# Mutating a minibinder against ribosomal protein uL10

The target is the bacterial large ribosomal subunit protein uL10.

Target sequence: MPNQKNIHQLAELIKGLSDSKAVILTEYAGLSVSEQNQLRNEASKNDAVFVVTKNNLLRLALKETNADLVDTLDSFLNGPTAVLFSKKDAVAGAKVVMNFADDHDKLKIKSGIMDGKAITPVEITSLSKLPSREQLLSSLLAQLQAPAQALVRQLSAPIQNLVYGLDALRNKLSA

Starting binder: SDEEEDKERAKRLKKALKAFVKKHGLDMELLEEIIEELEEKVKSPKLLAEAYARVMPYFRALAAIKAAASQ

Predicted complex (target, then binder):
């Protein structure tokens, strides 16, 4: 029988499934309350939400939001299940889960959802190895602020072969 | 001029990025945020074109992950 707590949690699951860039299903059995709180804090720092839920509520939420994936994901909705909703950046959420799982072997990744498709732990691992949105932007901006010598790649143009030598000399003299 | 060539290359690369993301059903909102940030912070057309070129491998990797998921 639904009660107020279940109604509110179902609504939260539906919202999370609808609004998130990635959803990661985990088995959290064996994690202490302290470890679960640590994971919640790490998720919050990365614009993600870690939710322990009942499998039947999650199944209902999936029927509302990703009905085409219910059969694929149903086999993972057994045993203690927790969900990480990565709101802004699929990569950031994957990194949170993978980094935590590396340090806490009781956290096991079951499956996930990205761009309307079910994804496996292998694909979640691959996703976690990409730079996050913030890391990508920081890296690009740092590389683009490098001195002019980092931009000298004009070796094959007929009129630009001389520029290569002059750029190297200019950098030495301008220092 | 070289600056006009760099501006045109940056425009082409931006269009190619958007077309790639759309074709593969990837996160267009993420791409739009990246473009907005780069255009705000990178004023050189040459550097902006280079930035767009370096974003493309990122979205190619996302596409490959998504394609593997359909197996």
């Amino acid at each position: 029988m639904p009660n107020q707590k279940n109604i509110h949690q179902l609504a939260e699951l539906i919202k999370g499934l609808s609004d998130s860039k990635a959803v990661i299903l985990t088995e959290y059995a064996g994690l202490s309350v302290s470890e679960q709180n640590q994971l919640r804090n790490e998720a919050s720092k990365n614009d993600a939400v870690f939710v322990v839920t009942k499998n039947n509520l999650l199944r209902l939420a999936l029927k509302e939001t990703n009905a085409d994936l219910v059969d694929t994901l149903d086999s993972f909705l057994n045993g203690p299940t927790a969900v990480l909703f990565s709101k802004k950046d699929a990569v950031a959420g994957a990194k949170v889960v993978m980094n935590f799982a590396d340090d806490h072997d009781k956290l096991k990744i079951k499956s996930g959802i990205m761009d309307g498709k079910a994804i496996t732990p292998v694909e979640i691992t691959s996703l976690s190895k990409l730079p996050s949105r913030e890391q990508l932007l920081s890296s690009l901006l740092a590389q683009l602020q490098a001195p002019a010598q980092a931009l000298v790649r004009q070796l094959s143009a007929p009129i630009q072969n001389l520029v290569y030598g002059l750029d190297a000399l200019r950098n030495k003299l301008s220092a | 001029s070289d600056e006009e060539e760099d501006k045109e290359r940056a425009k082409r690369l931006k269009k190619a990025l958007k077309a790639f993301v759309k074709k593969h059903g990837l996160d267009m909102e993420l791409l739009e945020e990246i473009i907005e940030e780069l255009e705000e912070k990178v004023k050189s057309p040459k550097l902006l074109a280079e930035a767009y070129a370096r974003v493309m491998p990122y979205f190619r990797a996302l596409a490959a992950i998504k394609a593997a998921a359909s197996q």

Nothing here is measured in a lab: every structure, and every call on a mutation's effect, comes from computation.

1. The first mutant changes the binder's R to G at position 54 and A to Q at position 61, and is predicted to bind more tightly. Both sites are in helix 3. R54 lay against target L140 and hydrogen-bonded to target Q143, whereas glycine only grazes L140. Q61 touches target L130, as alanine did. The binder shifts, and its V42 loses contact with target L144 while its Y58 loses a hydrogen bond to the backbone of target P131. These losses don't explain the gain, but both mutations enter the baseline.

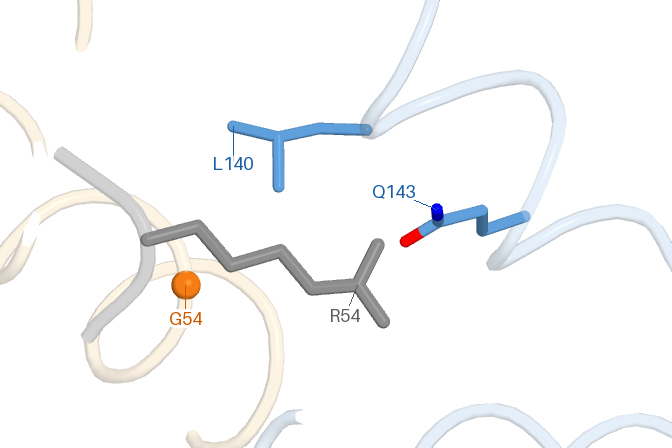
R to G at position 54 near target L140 and Q143, with the old side chain in gray, the new in orange and target residues in blue. In every panel, a dashed line is a polar contact in that particular model; some don't hold up in repeat predictions, and the text doesn't count them.

2. Changing E to L at position 33 and L to Y at position 62 is strongly disfavored by the calculation, which finds no reliable placement for the binder. In the baseline, E33 in helix 2 only brushes target R133, while L62 in helix 3 rests on target L130. Tyrosine may be too bulky for that leucine pairing, though either mutation could be responsible.

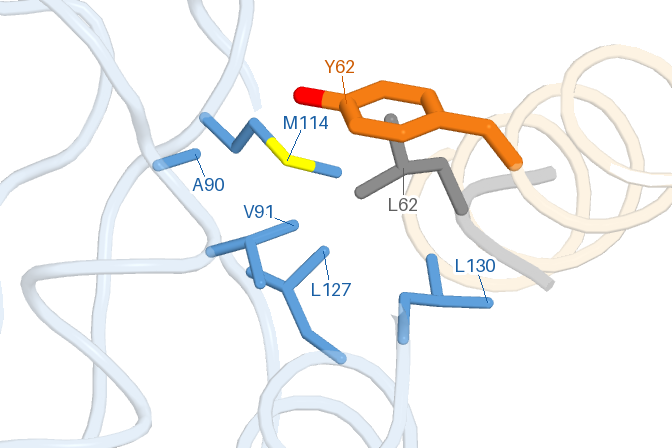
L to Y at position 62, with target V91, M114, L127 and L130.

3. With E to F at position 50 and Y to L at position 58, predicted binding is much weaker and the binding mode is uncertain. The binder's E50 hardly reaches target L144, but its Y58 spreads over target V91, L130, P131 and L136. Leucine probably cannot cover that greasy patch as an aromatic ring does.

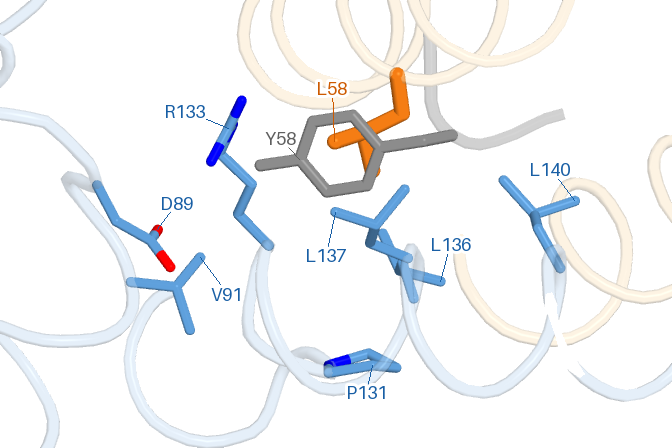
Y to L at position 58, with target V91, P131, L136 and their neighbors.

4. Next come R to L at position 60 and I to L at position 65. The calculation heavily disfavors the pair and yields no trustworthy complex. The binder's R60 has no lasting target contact, whereas its I65 nestles against target E123, S126, L127 and L130. Leucine branches differently from isoleucine and may fit less well, although the change at 60 could also matter.

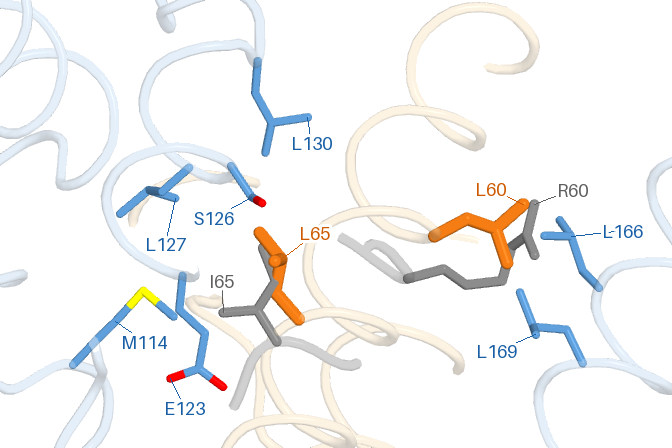
I to L at position 65 and R to L at position 60, with target residues including E123, S126, L127 and L130.

5. A mutant carrying L to I at position 38 and P to Y at position 57 is predicted to bind far more weakly. In helix 2, isoleucine keeps the leucine's contact with target L137, and neither residue at 57 engages the target steadily. The binder moves, however, and its A68 comes away from target E123. The local contacts don't reveal which mutation causes this.

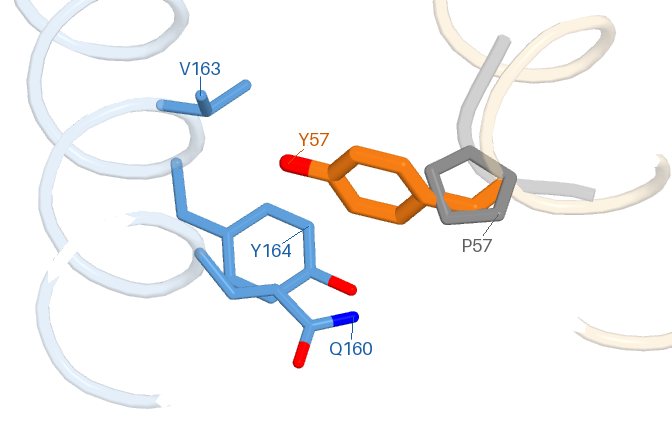
P to Y at position 57, with the old binder overlaid on the new pose and target Q160, V163 and Y164 drawn.

6. Swapping D to L at position 27 and I to V at position 34 weakens predicted binding sharply, leaving no dependable pose. The binder's loop residue D27 forms a salt bridge with target K21, which uncharged leucine cannot reproduce. Its I34 only skims target R133, L136 and L137, so the lost charge is a plausible cause, though not an isolated one.

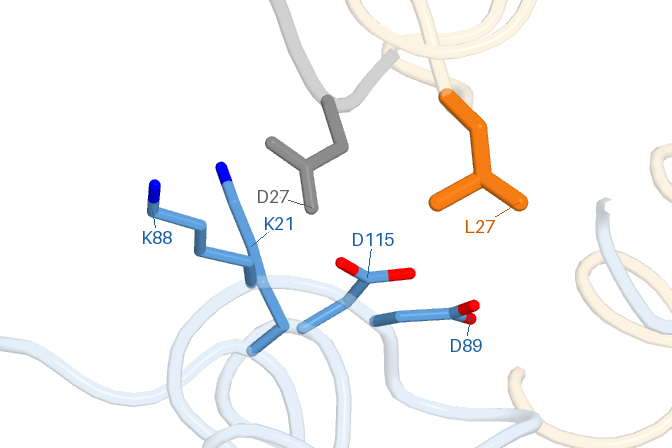
D to L at position 27, with target K21, K88, D89 and D115.

7. The calculation is indifferent to S to D at position 44 with R to K at position 60. Neither binder site holds a steady target contact before or after, which may be why both tolerate a polar replacement even as the pose shifts. The baseline stays as it is.

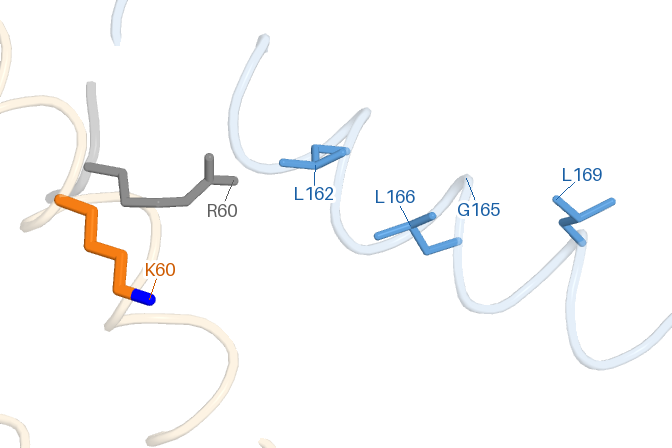
R to K at position 60, with target L162, G165, L166 and L169.

8. Pairing D to Y at position 27 with Y to V at position 58 is strongly disfavored, and the binder cannot be placed with confidence. The mutant gives up both the acid facing target K21 and the ring covering target V91, L130, P131 and L136. The result echoes mutants 3 and 6 without separating the two losses.

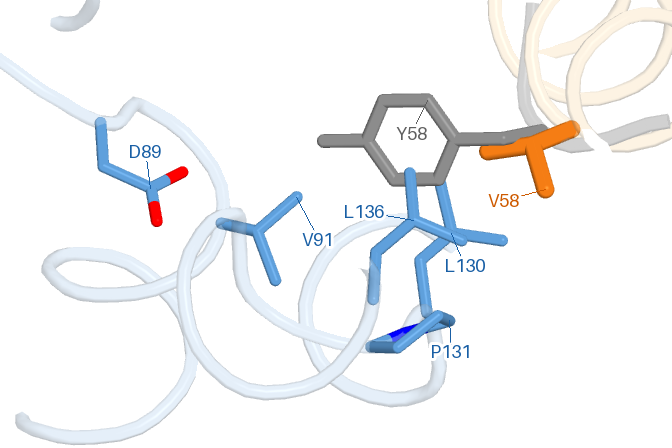
Y to V at position 58, with the mutant overlaid on the earlier pose beside target V91, L130, P131 and L136.

9. For I to W at position 34 and R to L at position 60, the prediction is much weaker binding with no convincing pose. Tryptophan may crowd the spot where isoleucine lightly meets target R133, L136 and L137. Yet the binder's L60 also appeared in mutant 4, so it remains a suspect, even though the arginine it replaces has no stable target partner.

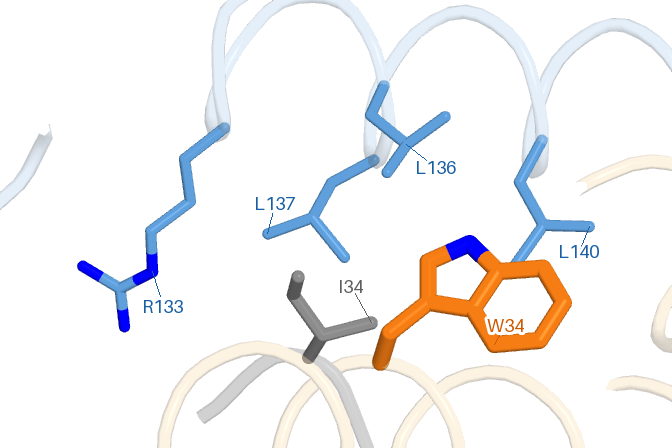
I to W at position 34, with target R133, L136, L137 and L140.

10. This mutant takes L to M at position 47 and Q to Y at position 61, both in helix 3, and is predicted to bind much more weakly. Methionine sits more fully on target L144 than leucine did, and tyrosine keeps the glutamine's contact with target L130. Nothing in these contacts accounts for the drop.

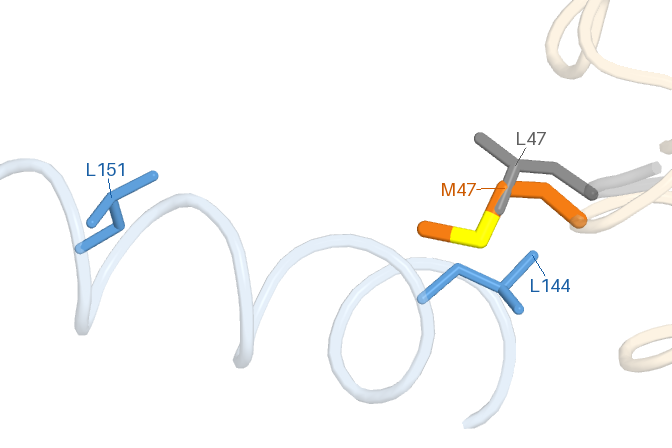
L to M at position 47, with target L144 and L151.

11. Mutating E to Q at position 29 and L to M at position 38 is heavily disfavored. The binder's E29 salt bridge to target K21 becomes a neutral hydrogen bond. Meanwhile, M38 only glances off target L137 and L140, where leucine sat firmly on L137. Both mutations are conservative, but each appears to loosen an interaction.

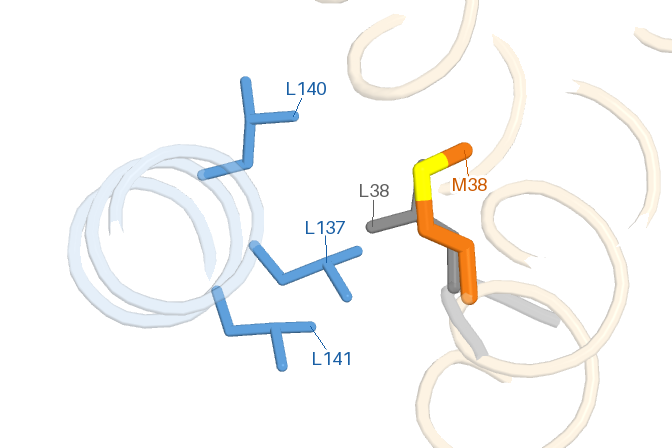
L to M at position 38, with target L137, L140 and L141.

12. Predicted binding falls steeply with E to A at position 37 and L to V at position 38. Alanine still meets target L137, as glutamate did, but the shorter valine makes only faint contact with target L137 and L140. The pose changes, and the binder's S70 loses its hydrogen bond to target K117. Smaller side chains here may unsettle the distant end of the interface too.

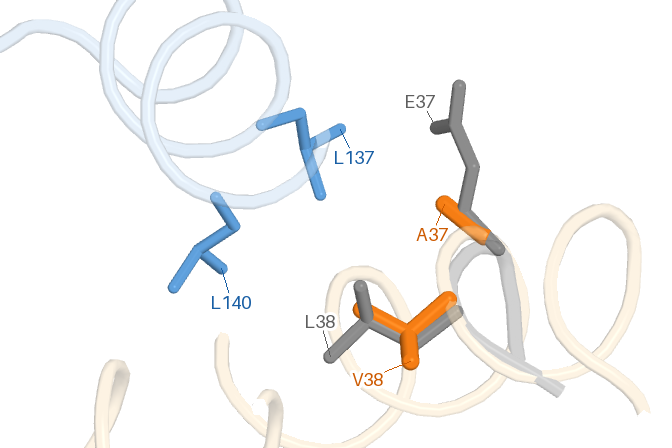
E to A at position 37 and L to V at position 38, with the old binder overlaid on the new pose near target L137 and L140.

13. The combination of E to A at position 29 and L to F at position 38 is predicted to bind far more weakly, with no credible complex. Alanine cannot pair with target K21, and phenylalanine brings a rigid ring to the site facing target L137. Isoleucine, methionine, valine and now phenylalanine have all fared badly at 38, suggesting that leucine's shape matters, though each came with another mutation.

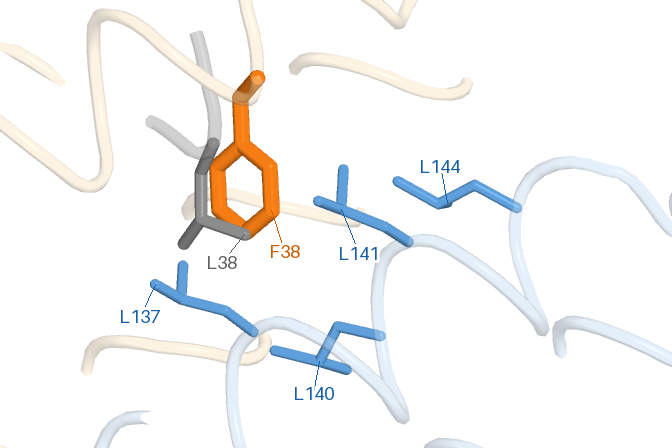
L to F at position 38, with target L137, L140, L141 and L144.

14. Introducing L to P at position 26 and P to A at position 57 leaves predicted binding about the same. The new loop proline sits closer against target D115, while position 57 still has no steady partner. Elsewhere, binder V42 regains target L144, binder Y58 regains its hydrogen bond to target P131, and binder K66 forms a salt bridge with target D115. The added contacts bring no clear benefit, so neither mutation is kept.

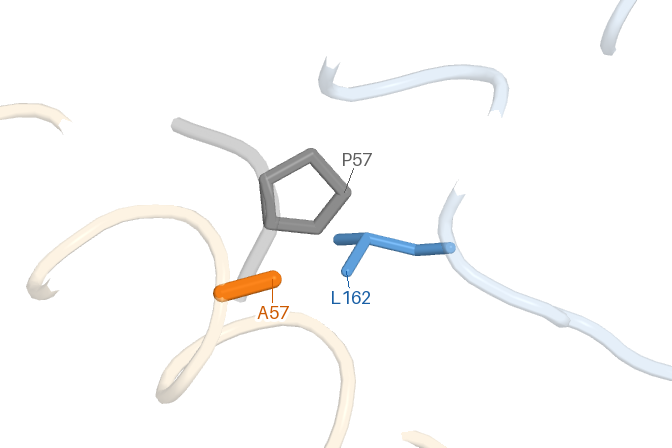
P to A at position 57, with target L162.

15. Making L to A at position 62 and S to R at position 70 is strongly disfavored, and no reliable pose emerges. Alanine probably falls short of target L130, which the leucine touched. Arginine replaces a serine that hydrogen-bonded to target K117, and could bring two positive charges together.

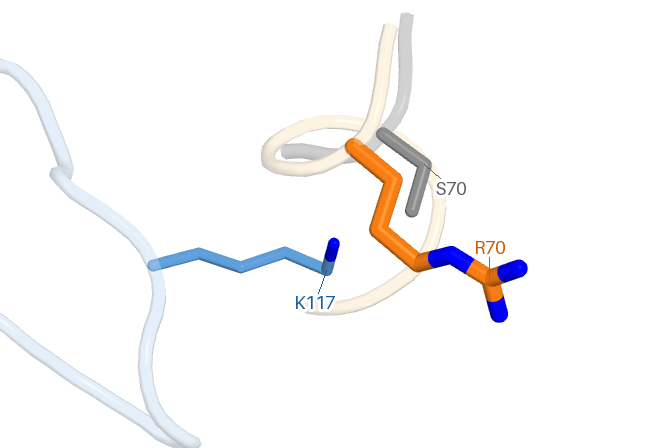
S to R at position 70, with target K117.

16. With L to Q at position 47 and Y to L at position 52, the binder is predicted to bind more tightly. L47 only grazed target L144, but glutamine lies against it and hydrogen-bonds to its backbone. The binder's V42 also returns to L144. Position 52 has no steady target contact either way, so the glutamine is the more visible explanation, although L52 could help indirectly. Both mutations join the baseline.

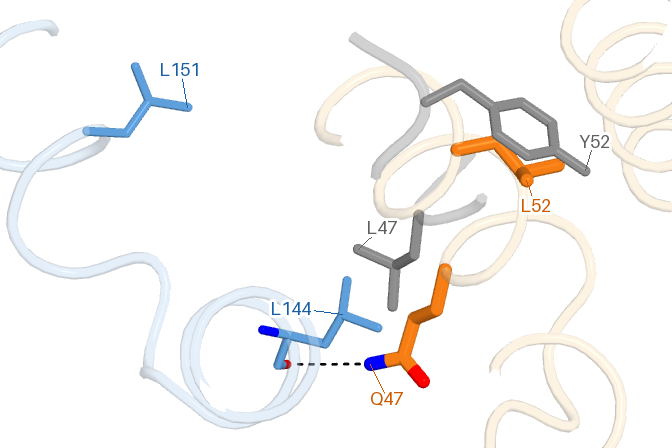
L to Q at position 47 and Y to L at position 52, with target L144 and L151.

17. Changing L to V at position 62 and A to Y at position 69 gives much weaker predicted binding. Valine scarcely reaches target L130. Tyrosine trades the alanine's contact with target I119 for target V122 and E123, with a backbone hydrogen bond to E123. As the pose shifts, binder K66 gains a salt bridge to target D115 but leaves target K117, and binder A68 leaves target E123. The large ring may displace the end of helix 3 while valine loosens its hold.

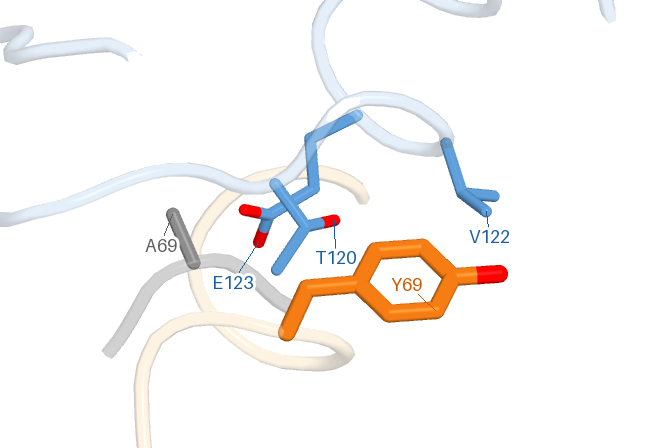
A to Y at position 69, with the old binder overlaid on the new pose near target T120, V122 and E123.

The best design is mutant 16, which carries Q47, L52, G54 and Q61. It is predicted to bind far more tightly than the starting binder, with a confidently modelled interface.

Final binder: SDEEEDKERAKRLKKALKAFVKKHGLDMELLEEIIEELEEKVKSPKQLAEALAGVMPYFRQLAAIKAAASQ

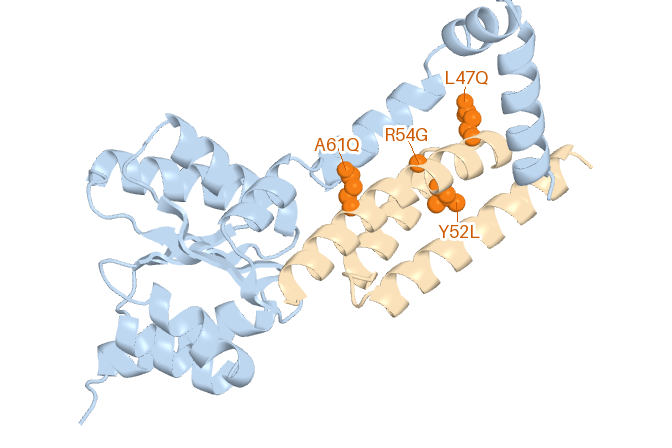
The final complex, with the target in pale blue, the binder in pale orange and side chains that differ from the start as orange spheres.

So what does uL10 want? Since every mutation came in a pair, each preference is an inference. The predictions favor a closely fitted hydrophobic center on the binder: an aromatic Y58 over target L130, P131 and L136, with L62 on target L130, I65 against target E123, S126, L127 and L130, and L38 on target L137.

Around that center, they favor acids at binder positions 27 and 29 for target K21, and a glutamine at 47 that reaches the backbone of target L144. G54 with Q61 is also favored, for reasons the contacts leave unclear. Small residues at 69 and 70 appear to suit target I119 and K117.

The predictions argue against shrinking Y58, neutralizing the acids, adding bulk at the end of helix 3, or reshaping the side chains at 34, 38, 62 and 65, even with close chemical relatives. Extra contacts alone do not guarantee tighter predicted binding.